Mutating a nanobody against the Psychroflexus ribonuclease P protein

The site posed a mixed chemical problem. On this face of the ribonuclease P protein component from Psychroflexus, positively charged lysine and arginine side chains lay among exposed aromatic and aliphatic ones. A nanobody had to cover the greasy patches while leaving the charges and loop backbones with water or polar partners. Every structure and outcome below was computed, and nothing was measured.

Target sequence: MAKQTIYKTERLKSRKAIDRLFSQRQFNKAFPLKLQYEITTNTHHQFAVVVPKRLHKHAVDRNKIKRQIREAFRLQKHELQQKVHFNMMFIYTSPQQLQFEQIFKAVKRHISFLNQLKS

Starting nanobody: QVQLVETGGGLVQPGGSLRLSCAASGFTFSEHNMGWARQVPGKGLEWVSYIADDGGTSYQDSVKGRFTISRDNAKSTVYLQMNSLKPEDTAVYYCATVPFLGSYDDVKISWGQGTQVTVSS

Residues are numbered sequentially along each chain, not by an antibody scheme. At the start, the binder's CDR2 gathered around target F31 and reached target K29 and the loop beginning at T93. Binder framework residue W47 rested on target L55 and P95, while CDR3 spanned target F22, I91 and the region from V50 to L55. Each step was made on the best design so far.

Step 1 was L101→D in CDR3, where the leucine had no lasting contact with the target. Engineered into the starting design, the mutation tightened predicted binding and was kept. The aspartate found no steady partner either, and binder S103 eased away from target F22. The contacts did not explain the gain, though a negative charge may have suited this basic surface at a distance.

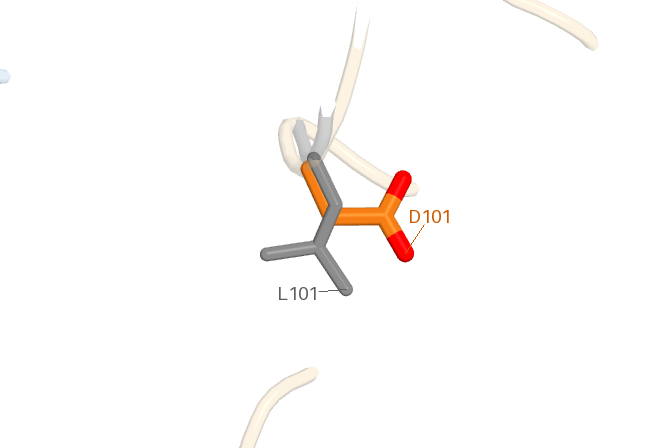
L101→D, with the old side chain gray and the new one orange; target residues, blue in close-ups, are too distant to appear here. Throughout, dashed lines are the polar contacts of just the one model drawn; only those that persist from model to model count as bonds in the text.

Step 2 was N33→D in CDR1, where the asparagine grazed target T93. In this variant, interaction with the target was predicted to be favoured, and the mutation was carried forward. The aspartate lightly touched target K29 as well as T93, while packing lapsed between binder Y50 and target S94 and between binder F100 and target P52. Since the side chain hardly changed shape, attraction to the lysine was a plausible cause.

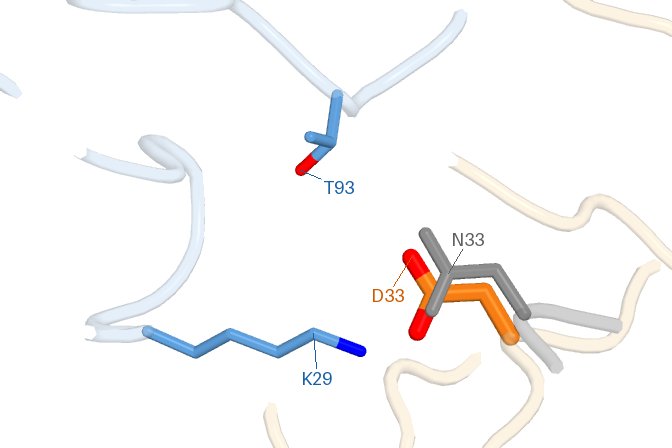
N33→D with target K29 and T93.

Step 3 was P99→G, at a CDR3 proline without a steady target partner. The mutation improved modelled binding and was retained. Glycine made no lasting contact itself, but binder Y104 now met target M89 and binder V107 leaned on target R54, while the backbone hydrogen bond from binder F100 to target K34 disappeared. Removing the proline's backbone constraint may have let the loop settle differently.

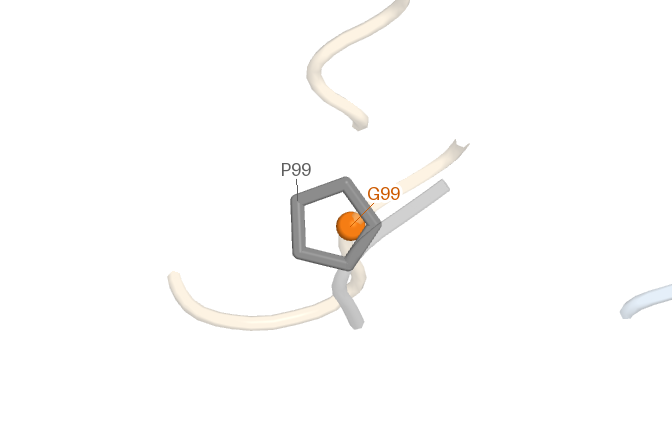
P99→G, with no target residue near enough to draw.

Step 4 was F100→Y/D105→Y in CDR3. The phenylalanine lay against target L55 and T93, and the aspartate had no regular contact. Placed in the best design so far, the pair seemed favourable to predicted binding, and both were kept. Binder Y100 rested on target I91 and T93, binder Y105 skimmed target V50, P52 and K53, and binder D106 gained contact with target R54. The ring at 100 may have found a better seat, but this step alone could not divide the credit.

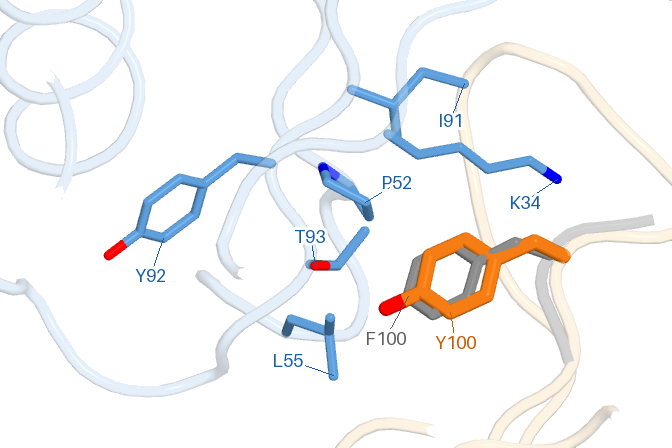
F100→Y with target K34, P52, L55, I91, Y92 and T93.

Step 5 was S103→T, at a CDR3 serine that brushed target F22. Built into the best design so far, the mutation preserved predicted binding and was not adopted. Threonine touched the ring just as lightly, so its extra methyl group apparently buried little.

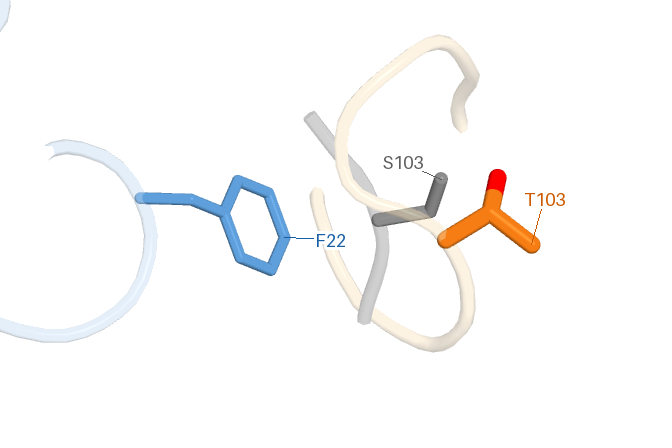
S103→T with target F22.

Step 6 was G56→Y in CDR2, where the glycine lay at the edge of target F31. With this variant, the computed interaction was strongly disfavoured, and glycine stayed. The complex could not be modelled with confidence, leaving no contacts to interpret. A large ring may not have fitted this part of the loop.

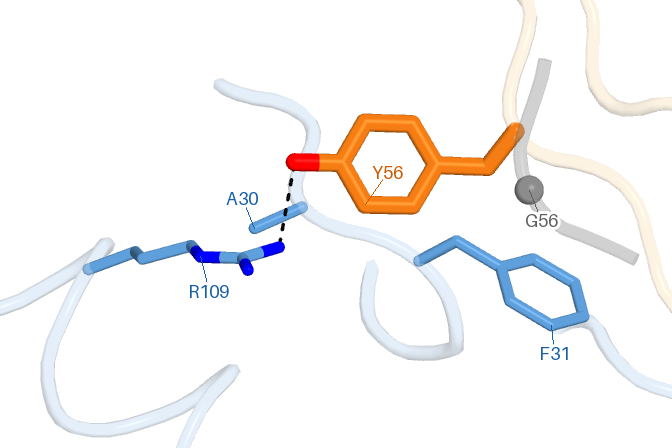
G56→Y with target A30, F31 and R109.

Step 7 was D53→R, at a CDR2 aspartate that lay against target K29 and formed a salt bridge with it. The mutation greatly worsened predicted binding and was dropped. Arginine still lay along the lysine, putting two positive charges close together. Repulsion in place of attraction was the likely cost.

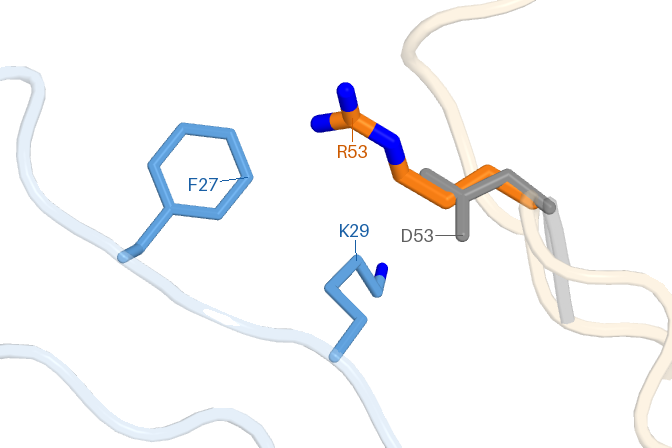
D53→R with target F27 and K29.

Step 8 was E31→Q in CDR1, where the glutamate made only glancing contact with target K29. The change seemed inconsequential for modelled binding, and glutamate was retained. Glutamine made the same marginal contact, suggesting that this charge was too peripheral to matter much.

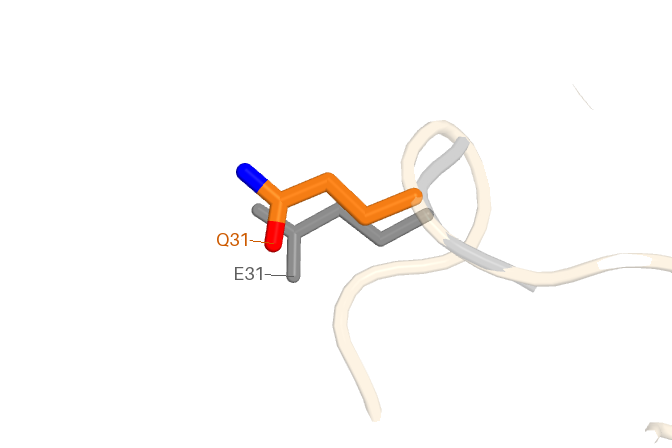
E31→Q, with no target residue close enough to be shown.

Step 9 was Y105→D, restoring the original residue where tyrosine skimmed target V50, P52 and K53. Engineered into the best design so far, the reversion left predicted binding about the same, so tyrosine stayed. The backbone of the aspartate hydrogen-bonded to that of target K53, and binder Y100 picked up target L55. Because the tyrosine at 105 was dispensable, the gain in step 4 probably came mainly from F100→Y.

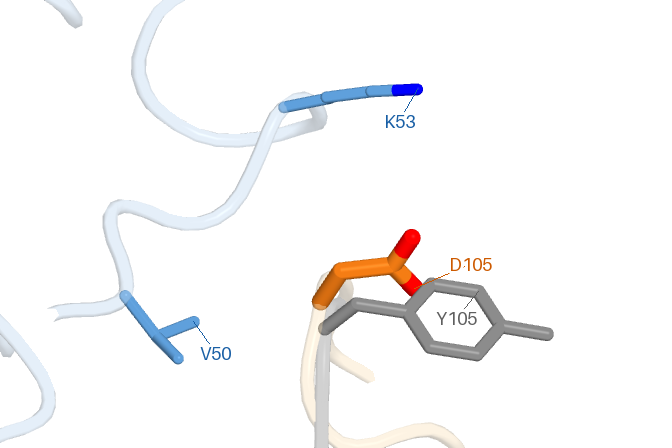
Y105→D with target V50 and K53.

Step 10 was S103→M, again at the serine bordering target F22. In this variant, the interaction was predicted to be essentially unaffected, and serine remained. Methionine, although longer and greasier, also only brushed the ring. As with threonine, the position seemed poorly placed to exploit it.

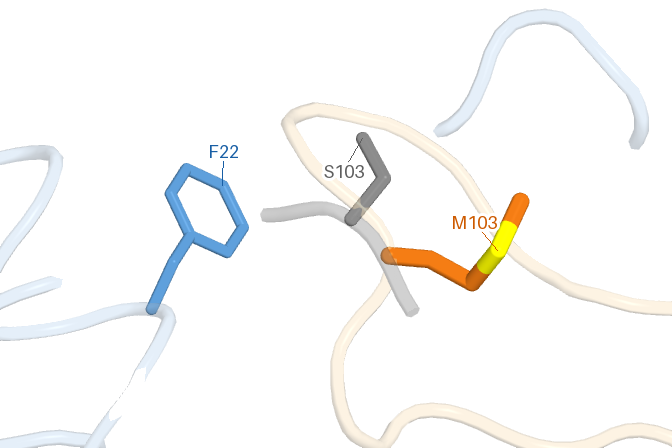
S103→M with target F22.

Step 11 was I109→Y, at a CDR3 isoleucine in light contact with target R54 and L55. The mutation sharply worsened computed binding and was discarded. No reliable bound arrangement emerged, so the cause remained uncertain. The isoleucine may have supported CDR3 in a space unsuited to tyrosine.

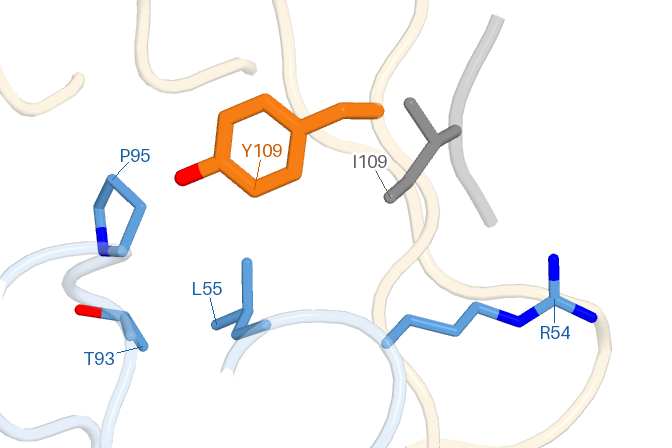
I109→Y with target R54, L55, T93 and P95.

Step 12 was Y50→Q/G102→I. The CDR2 tyrosine lay across target F31, T93, S94 and P95 and hydrogen-bonded to the T93 backbone, while the CDR3 glycine grazed target F22. Together the mutations seemed highly unfavourable to predicted binding, and neither was kept. Glutamine held the backbone bond and the P95 contact and added a hydrogen bond to target S94, but no longer covered F31. Isoleucine just reached target F22 and R25, and binder D106 gained a salt bridge to target R54. Lost aromatic packing may have outweighed these polar gains, although replacing a flexible glycine could also have been responsible.

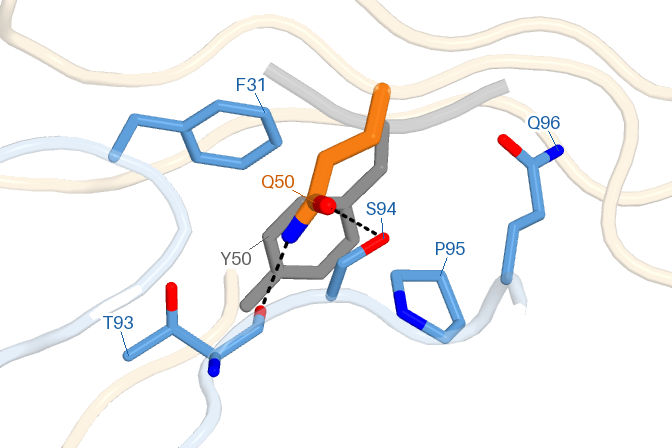
Y50→Q with target F31, T93, S94, P95 and Q96.

Step 13 was G56→I, at the glycine beside target F31. Introduced into the best design so far, the mutation greatly loosened predicted binding and was set aside. Isoleucine did press against the ring, but hydrogen bonds were lost from binder D54 to the target F31 backbone and from binder S58 to target S94. Binder Y100 also left target I91. The added bulk probably displaced its neighbours.

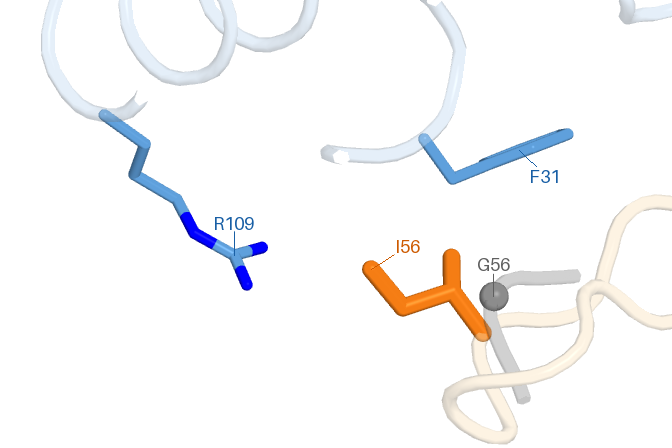
G56→I with target F31 and R109.

Step 14 was S58→N/Y104→N. The CDR2 serine touched target F31 and Q96 and hydrogen-bonded to S94 and Q96, while the CDR3 tyrosine covered target I18, F22 and M89. In this variant, the modelled interaction was heavily disfavoured, and both original residues stayed. Binder N58 reached target L98 but lost the bond to S94, and binder N104 had no stable contact. Binder Y105 gained packing with target I18 and a hydrogen bond to target D19. Uncovering the hydrophobic patch was a plausible cause, but neither mutation was tested alone.

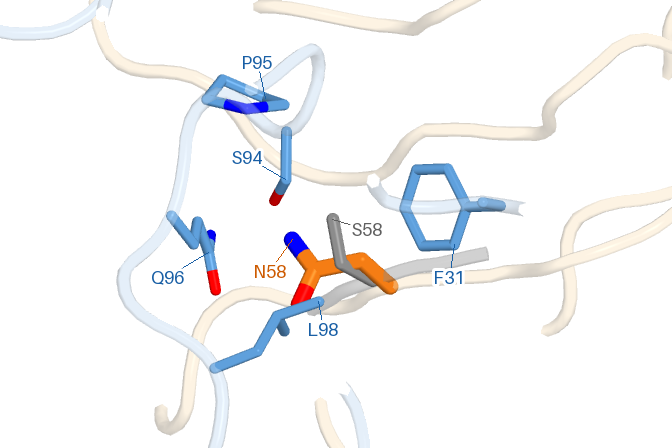
S58→N with target F31, S94, P95, Q96 and L98.

Step 15 was A52→E, at a CDR2 alanine tucked against target F31. The mutation made predicted binding far worse and was not kept. Glutamate still met that ring and hydrogen-bonded to target T93, and binder W47 gained a backbone hydrogen bond to target Q96. However, binder Y50 lost its packing against target F31 and T93, and binder D54 lost its bond to the F31 backbone. A long, charged side chain apparently disrupted a space suited to a methyl group.

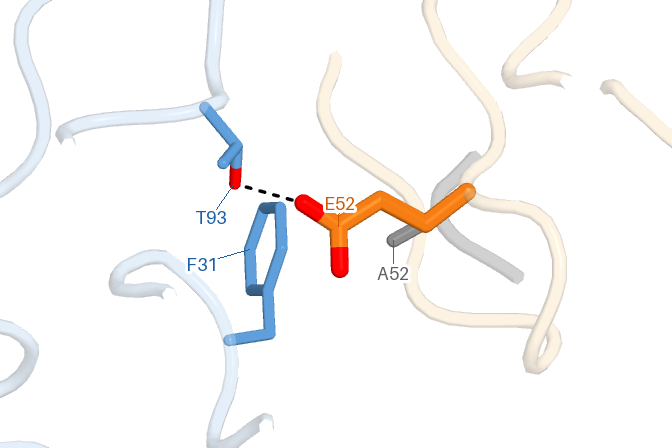
A52→E with target F31 and T93.

Step 16 was Y59→V in CDR2, where the tyrosine only just reached target Q96. The change seemed to matter little to computed binding, and tyrosine was left in place. Valine made the same faint contact, suggesting that this ring contributed little to the interface.

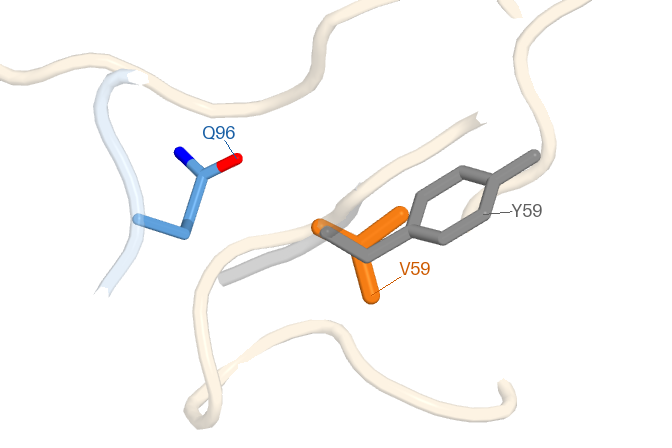
Y59→V with target Q96.

Step 17 was G56→A, adding only a methyl group to the glycine that grazed target F31. Built into the best design so far, the mutation severely weakened predicted binding and was dropped. Alanine met the ring and, as with isoleucine, binder D54 lost its hydrogen bond to the target backbone. With small, branched and aromatic replacements all costly, the loop probably needed either a backbone shape that favours glycine or the close approach that glycine allows.

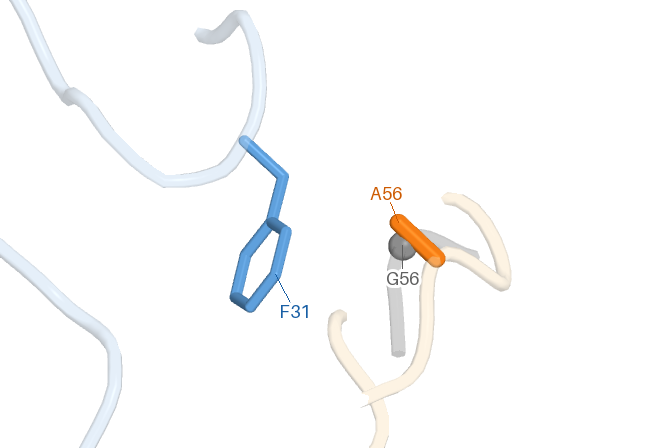
G56→A with target F31.

Step 18 was D53→Q, at the aspartate salt-bridged to target K29. With this variant, the interaction was predicted to be about unchanged, and aspartate stayed. Glutamine lay against the lysine and hydrogen-bonded to it. A neutral partner thus seemed sufficient, and the arginine penalty in step 7 more likely reflected repulsion or bulk than the missing salt bridge.

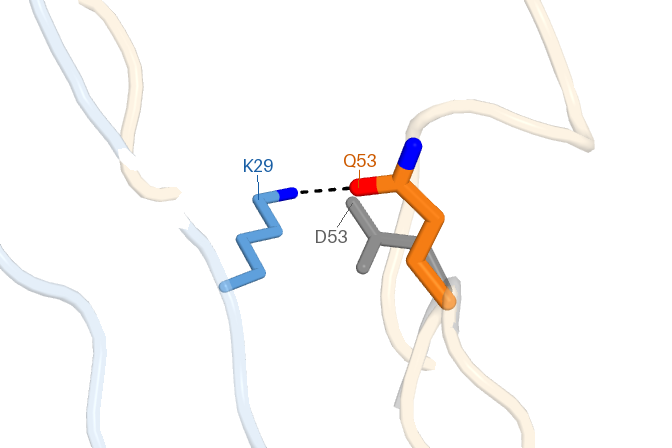
D53→Q with target K29.

The best design overall was the one from step 4, carrying N33→D/P99→G/F100→Y/L101→D/D105→Y. It was predicted to bind far better than the start, and its interface was modelled with confidence.

Final nanobody: QVQLVETGGGLVQPGGSLRLSCAASGFTFSEHDMGWARQVPGKGLEWVSYIADDGGTSYQDSVKGRFTISRDNAKSTVYLQMNSLKPEDTAVYYCATVGYDGSYYDVKISWGQGTQVTVSS

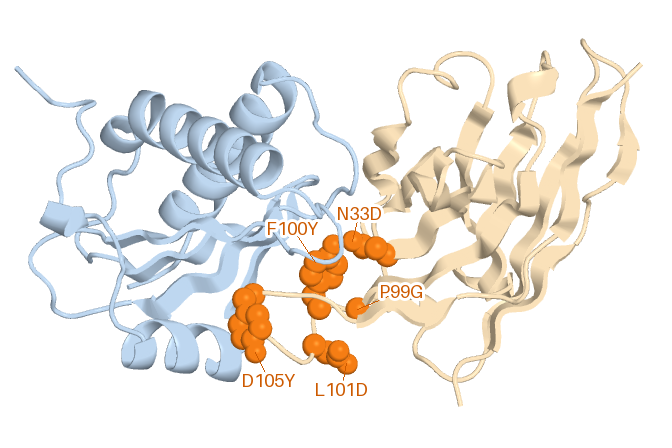
The whole final complex, with the target pale blue, the binder pale orange and the side chains that differ from the start as orange spheres.

Taken together, the predictions favoured a compact CDR2 around target F31, with glycine at binder position 56, a small residue at 52, and binder D54 bonded to the target backbone. Binder Y50 and S58 held the target loop from T93 to Q96, and binder Y104 covered target I18, F22 and M89, although these three were only mutated in pairs. Tyrosine was preferred at binder position 100, against target I91 and T93, and glycine over proline at 99. Binder W47, D106 and V107 contacted the target stretch from P52 to L55 but were never varied.

For charge, the predictions favoured aspartate at binder positions 33 and 101 and an acidic or neutral hydrogen-bond acceptor at 53, facing target K29. Binder positions 31, 59, 103 and 105 tolerated the replacements tried. The changes to avoid were a positive charge beside target K29, any side chain at binder position 56, a long charged one at 52, a bulky ring at 109 and, less certainly, trading the aromatic packing at 50 or 104 for a smaller polar group.